A binder to this site on a mobile element protein from Methanosarcinaceae must cover a mostly helical surface on which leucine, valine and aromatic side chains lie beside glutamates. The chemical problem is to bury the nonpolar groups without leaving the charged and polar ones cut off from both water and a partner.

Target sequence: MDDSKEYQLYLEALDEENSAWKRRTAVKRLSEFKTEESLYYLNELIVDRYCIVPDWLKTIAREYYVCLCLEFL

Starting nanobody (VHH): QVQLVESGGGSVQAGGSLRLSCAASGSIFIILAMGWYRQAPGKQRELVAAIASYGSTKYADFVKGRFTISRDNAKNTVYLQMNSLKPEDTAVYYCKALARRVDNPGRLYYYWGQGTQVTVSS

Predicted structure:
């Protein structure tokens, strides 16, 4: 998990020093991997355990997350 | 383990209605999505409807607004309301769940119910 491309995209999305465009793109790219790990990290953004993910990014992550859940079913 | 128990199948005249239920039970699992598949004799199993976390839904094209999937989170149960039933809806309907374990959150698990027969007469 920690060495995966999915994890690196998740870190890009969390990095508040990145532009909004870069953070949004990271979430999109994360969802496009279509792996179990993609789904895990999308969920981590939504859950936002440490209250560090802005609402606009959680909304984007949730949209990709539910689409991916339905694809995996 | 997650167990899926289906109910509500049966025989009905064309134009009639049926409501299928699927109750999920188990410990240490989080249900990510649930849905209904059907299989008619001699055909492949096909998706009918699905519902995911946060309430997003997906329907097969043949449903055409006749069926509605819903979820009761308190009972961990999904429903398929089937209206305007046609003879071509005759099939065994299967509940399916996509789940994650609390103690191994990086892995996905898939579960099927036993199936319930729906028969629609002309």

Residues are numbered sequentially along each chain, not by an antibody scheme, and every substitution is in the binder. All structures and binding effects are model predictions, so experiments might show otherwise.

In the starting design, CDR2 lies against target Ile46, Arg62, Tyr65, Val66 and Leu70, while CDR3 covers target Glu36, Leu39, Tyr40, Cys69 and Phe72. Binder Ala33, Tyr37 and Lys96 gather around the target's last residue, Leu73. Each round is compared with the reference, the best design so far, which is initially the starting design.

Round 1 makes Leu32Phe/Ser53Asp, in CDR1 and CDR2. According to the structural model, the pair leaves binding essentially unaffected. Both original residues only graze the target, whereas Phe32 rests on target Leu39, Asn43, Tyr65 and Cys69, and Asp53 hydrogen-bonds to that tyrosine. Binder Lys58 and Arg100 gain polar contacts, but Leu98 and Pro105 lose packing, which may cancel the gains. The reference stays.

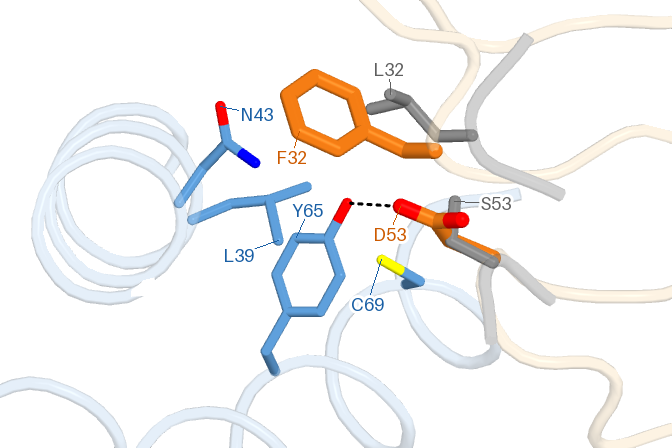
Leu32Phe/Ser53Asp near target Leu39, Asn43, Tyr65 and Cys69, with old side chains gray, new ones orange and target residues blue. In every panel, a dashed line is a polar contact in that particular model; a bond that most other predictions lack is treated as absent in the text.

Round 2 makes Leu32Ala/Tyr54Thr, which, from what the model says, likely diminishes binding greatly. In the reference, Tyr54 of CDR2 spans target Ile46, Arg62, Tyr65 and Val66. The variant cannot be placed reliably on the target, so its contacts are unknown. Loss of the broad aromatic ring is a plausible cause, although the two substitutions cannot be separated.

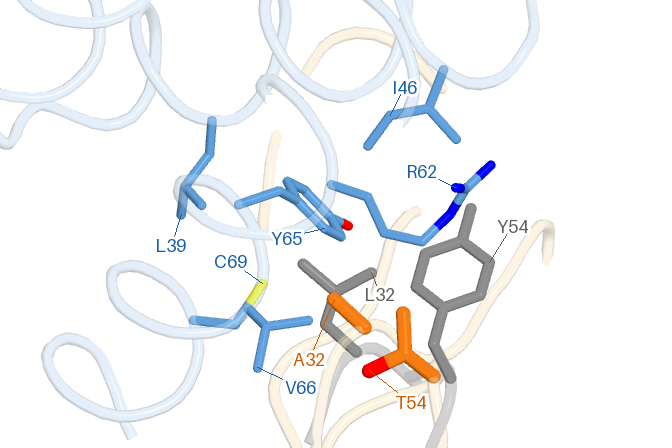
Leu32Ala/Tyr54Thr with target Leu39, Ile46, Arg62, Tyr65, Val66 and Cys69.

Round 3 tests Leu32Tyr alone. Relative to the reference, it is predicted to bind worse. The ring reaches the same four target residues as Phe32, and binder Arg100 gains a hydrogen bond, but binder Leu98 again leaves target Cys69 and Pro105 leaves target Tyr40. An aromatic residue here may make its contacts at the expense of CDR3.

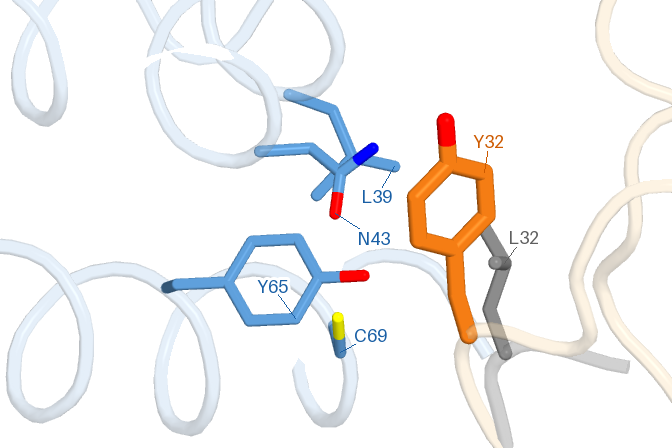
Leu32Tyr with target Leu39, Asn43, Tyr65 and Cys69.

In round 4, Leu98Ala in CDR3 appears to impair modelled binding. Leucine lies against target Cys69, while alanine merely brushes target Leu73. The shorter side chain probably leaves this nonpolar patch poorly covered.

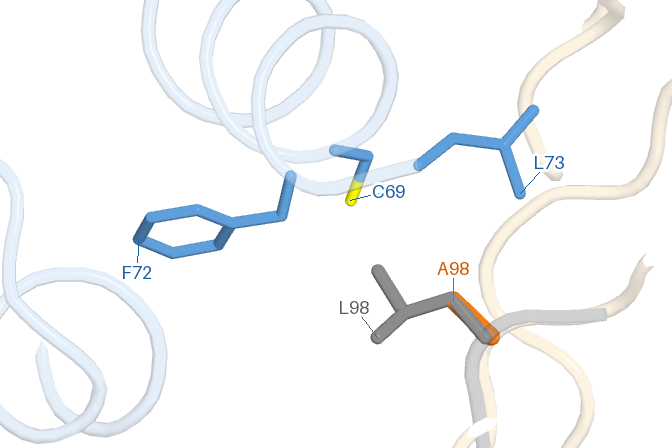
Leu98Ala with target Cys69, Phe72 and Leu73.

In round 5, the Arg100Lys substitution in CDR3 is about neutral for predicted affinity. Both residues are positive and only skim target Asn43, consistent with a peripheral role. Binder Tyr54 loses contact with target Ile46 at no evident cost, and the reference stays.

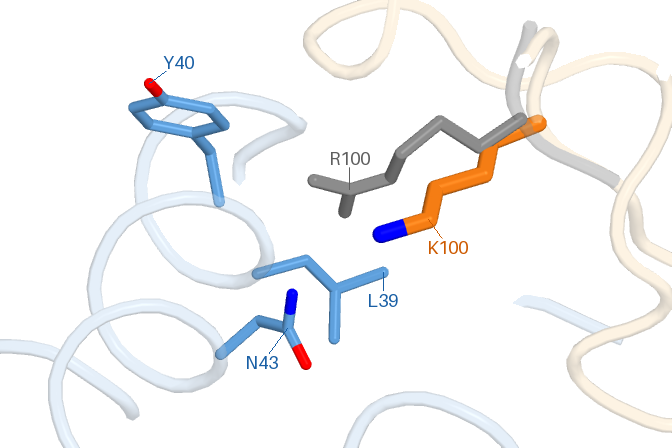
Arg100Lys with target Leu39, Tyr40 and Asn43.

Round 6 places Ala52Asn in CDR2. According to the structural model, it decreases binding. Asparagine keeps alanine's contact with target Leu70 and adds packing and a backbone hydrogen bond at target Val66. However, binder Tyr54 and Ser56 each lose a contact, and Leu108 loses its hydrogen bond to target Glu36. The larger, polar group may shift how the binder sits.

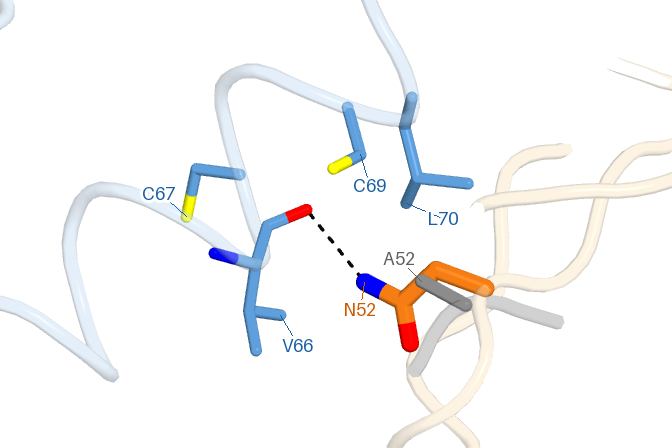
Ala52Asn with target Val66, Cys67, Cys69 and Leu70.

Round 7 makes Leu98Phe. From what the model says, it likely diminishes binding. The ring retains target Cys69 and adds target Leu39 and Phe72, while binder Tyr54 loses target Ile46. These contacts do not readily explain the result, but with alanine also disfavored, leucine's size and shape may fit this space best of the three.

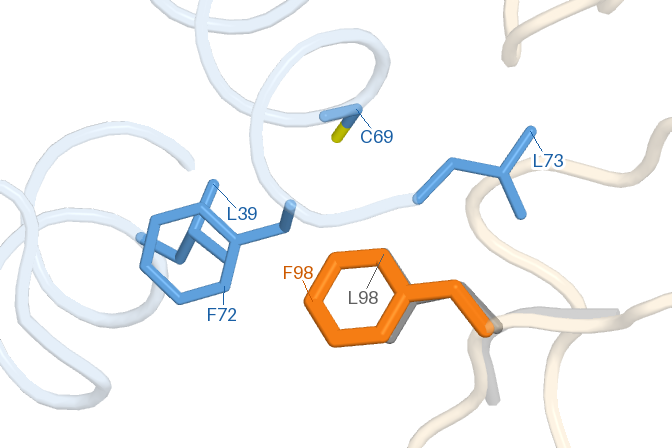
Leu98Phe with target Leu39, Cys69, Phe72 and Leu73.

Round 8 introduces Gly106Arg in CDR3. Relative to the reference, it is predicted to bind better. Glycine scarcely reaches the target, whereas arginine forms salt bridges with target Asp2 and Glu37, lies along target Tyr40 and hydrogen-bonds to target Tyr41. Binder Arg107 also gains a salt bridge to target Glu36. A long cationic side chain plausibly suits this mixture of acids and aromatic rings. The variant becomes the reference.

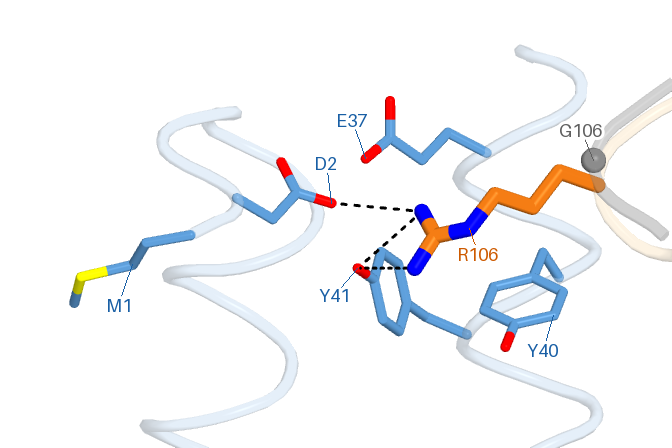
Gly106Arg with target Met1, Asp2, Glu37, Tyr40 and Tyr41.

In round 9, Ser53Pro/Arg100Lys appears to improve computed binding. Serine only grazes target Val66, but the nonpolar proline ring settles on target Tyr65 and Cys69. Lys100 touches target Asn43 less than arginine does, and binder Leu32 and Tyr54 each give up a contact. Because Arg100Lys alone is about neutral in round 5, proline is the likelier contributor, though that test uses an earlier reference. Both substitutions are carried forward.

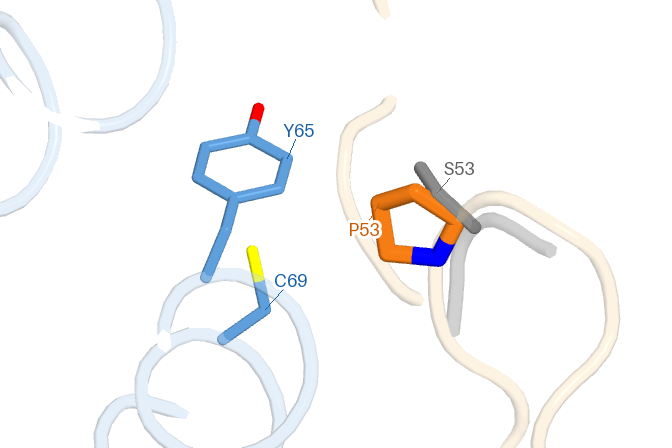
Ser53Pro with target Tyr65 and Cys69.

In round 10, the CDR3 substitutions Leu108Gln/Tyr110His are together about neutral for predicted affinity. Gln108 keeps leucine's contacts with target Glu36 and Leu39 and adds a hydrogen bond to the former's backbone, but loses target Phe72. His110 trades tyrosine's packing against that phenylalanine for a bond to its backbone and contact with target Leu73. Polar gains may balance nonpolar losses, and neither substitution is kept.

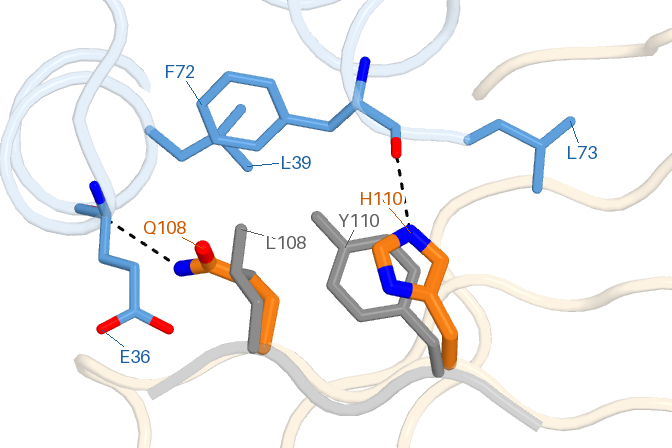
Leu108Gln/Tyr110His with target Glu36, Leu39, Phe72 and Leu73.

Round 11 makes Ala33Ile in CDR1. According to the structural model, it decreases binding sharply. Alanine contacts target Leu73, and isoleucine also extends to target Cys69 and Leu70, while binder Leu98 loses its hold on that cysteine. The branched side chain probably crowds a space suited to a methyl group.

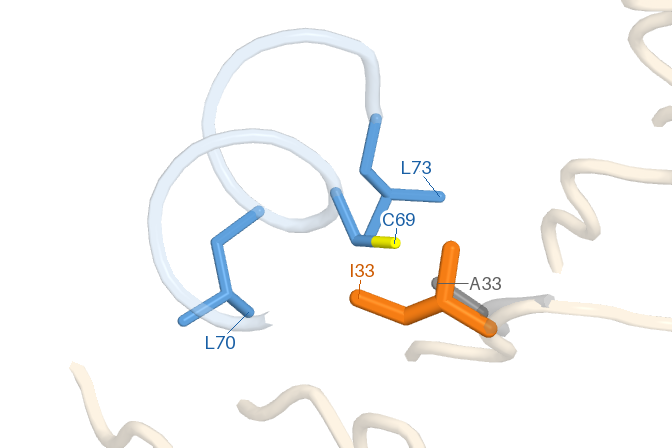
Ala33Ile with target Cys69, Leu70 and Leu73.

Round 12 makes Tyr54Thr/Leu108Phe, which in the model likely diminishes binding. Thr54 meets target Val66 instead of Arg62 and Tyr65, and neighboring binder Pro53 loses both its contacts. Phe108 lacks leucine's backbone hydrogen bond to target Glu36 and its packing with target Phe72, and binder Arg106 no longer bonds to target Tyr41. Both loops are disturbed, so either substitution could be responsible.

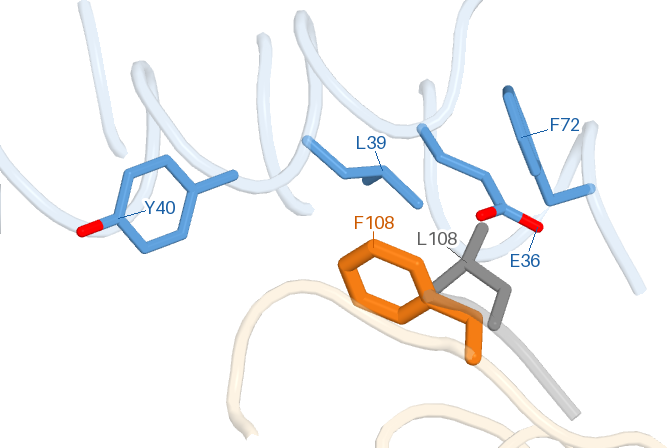
Leu108Phe with target Glu36, Leu39, Tyr40 and Phe72.

Round 13 tests Met34Val/Arg107Tyr, in CDR1 and CDR3. Relative to the reference, it is expected to bind about the same. Binder position 34 stays at the fringe of target Leu73, and Tyr107 gives up arginine's salt bridge with target Glu36. That bridge may therefore contribute little. The reference is unchanged.

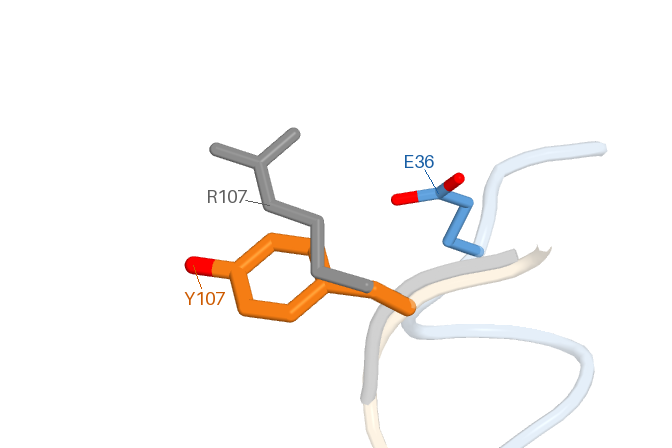
Arg107Tyr with target Glu36.

In round 14, Tyr110Thr appears to improve predicted binding. Tyrosine leans on target Phe72, which threonine hardly reaches, but binder Leu98 gains contact with target Leu73. Removing the bulky ring may let the end of the target settle closer to that binder leucine. The variant becomes the reference.

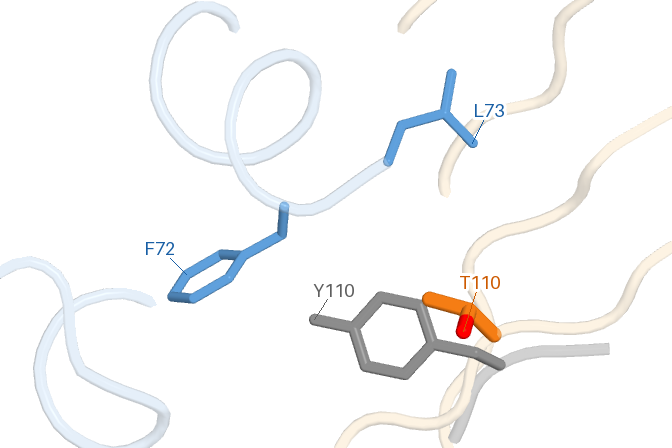
Tyr110Thr with target Phe72 and Leu73.

In round 15, the Arg106Lys substitution is roughly neutral for computed affinity. Lysine preserves the contacts with target Tyr40 and Tyr41 and pairs with target Asp2, whereas arginine in the current reference pairs with target Glu37. Either long cation seems to serve, and arginine stays.

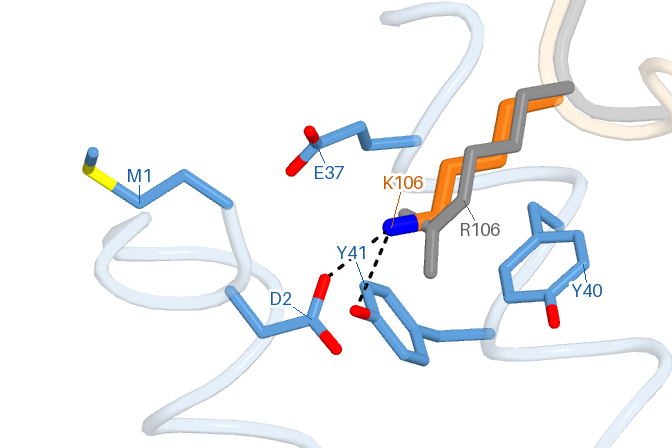
Arg106Lys with target Met1, Asp2, Glu37, Tyr40 and Tyr41.

Round 16 makes Gly55Asp/Ser56Val in CDR2. According to the structural model, binding is largely unaffected. Position 55 has no stable target contact before or after, while Val56 rests on target Val66, which serine only brushes. Binder Tyr54 and Lys58 gain packing, but Leu98 loses target Leu73, possibly offsetting this. The pair is not kept.

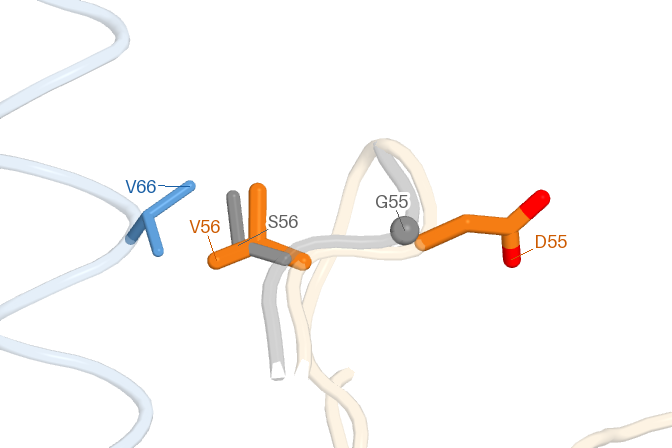
Gly55Asp/Ser56Val with target Val66.

Round 17 introduces Gly35Arg in CDR1. From what the model says, it likely diminishes binding severely. Glycine makes minimal contact with target Leu73, whereas arginine presses against it and hydrogen-bonds to the backbone of target Leu70. Binder framework Tyr37 loses its hydrogen bond to the backbone of target Leu73, suggesting that arginine intrudes on space the terminal residue needs.

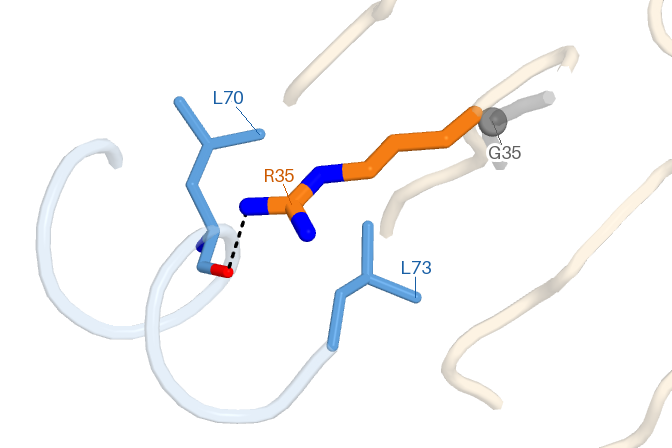
Gly35Arg with target Leu70 and Leu73.

The best design overall is the round 14 reference, Ser53Pro/Arg100Lys/Gly106Arg/Tyr110Thr. It is predicted to bind far better than the starting design, with a confidently modelled interface.

Final sequence: QVQLVESGGGSVQAGGSLRLSCAASGSIFIILAMGWYRQAPGKQRELVAAIAPYGSTKYADFVKGRFTISRDNAKNTVYLQMNSLKPEDTAVYYCKALAKRVDNPRRLYTYWGQGTQVTVSS

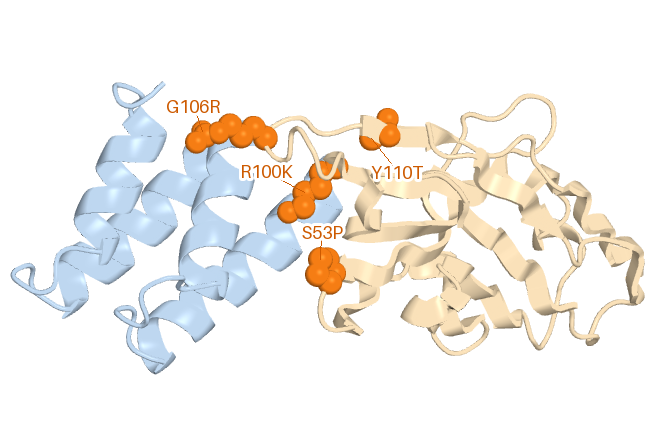
The final complex, with the target pale blue, the binder pale orange and the side chains that differ from the start as orange spheres.

The predictions favor a binder that encloses target Leu73 without crowding it: small residues at binder positions 33 and 35, Tyr37 and Lys96 to bond with its backbone, leucine at 98 to cover it along with target Cys69 and Phe72, and threonine rather than tyrosine at 110. In CDR2, they favor a compact Ala52 against target Leu70 and the rings of Pro53 and Tyr54 around target Tyr65. The acidic, aromatic patch at target Glu37, Tyr40 and Tyr41 is best met by arginine or lysine at binder position 106, with Leu108 nearby holding target Glu36 through a backbone hydrogen bond. Binder positions 34, 55, 56, 100 and 107 seem to tolerate the substitutions tried. The predictions disfavor bulk at 33 or 35 and both pairs that remove Tyr54, as well as tyrosine at 32, asparagine at 52, and alanine or phenylalanine at 98. A larger side chain that adds contacts while displacing its neighbors often brings no predicted gain.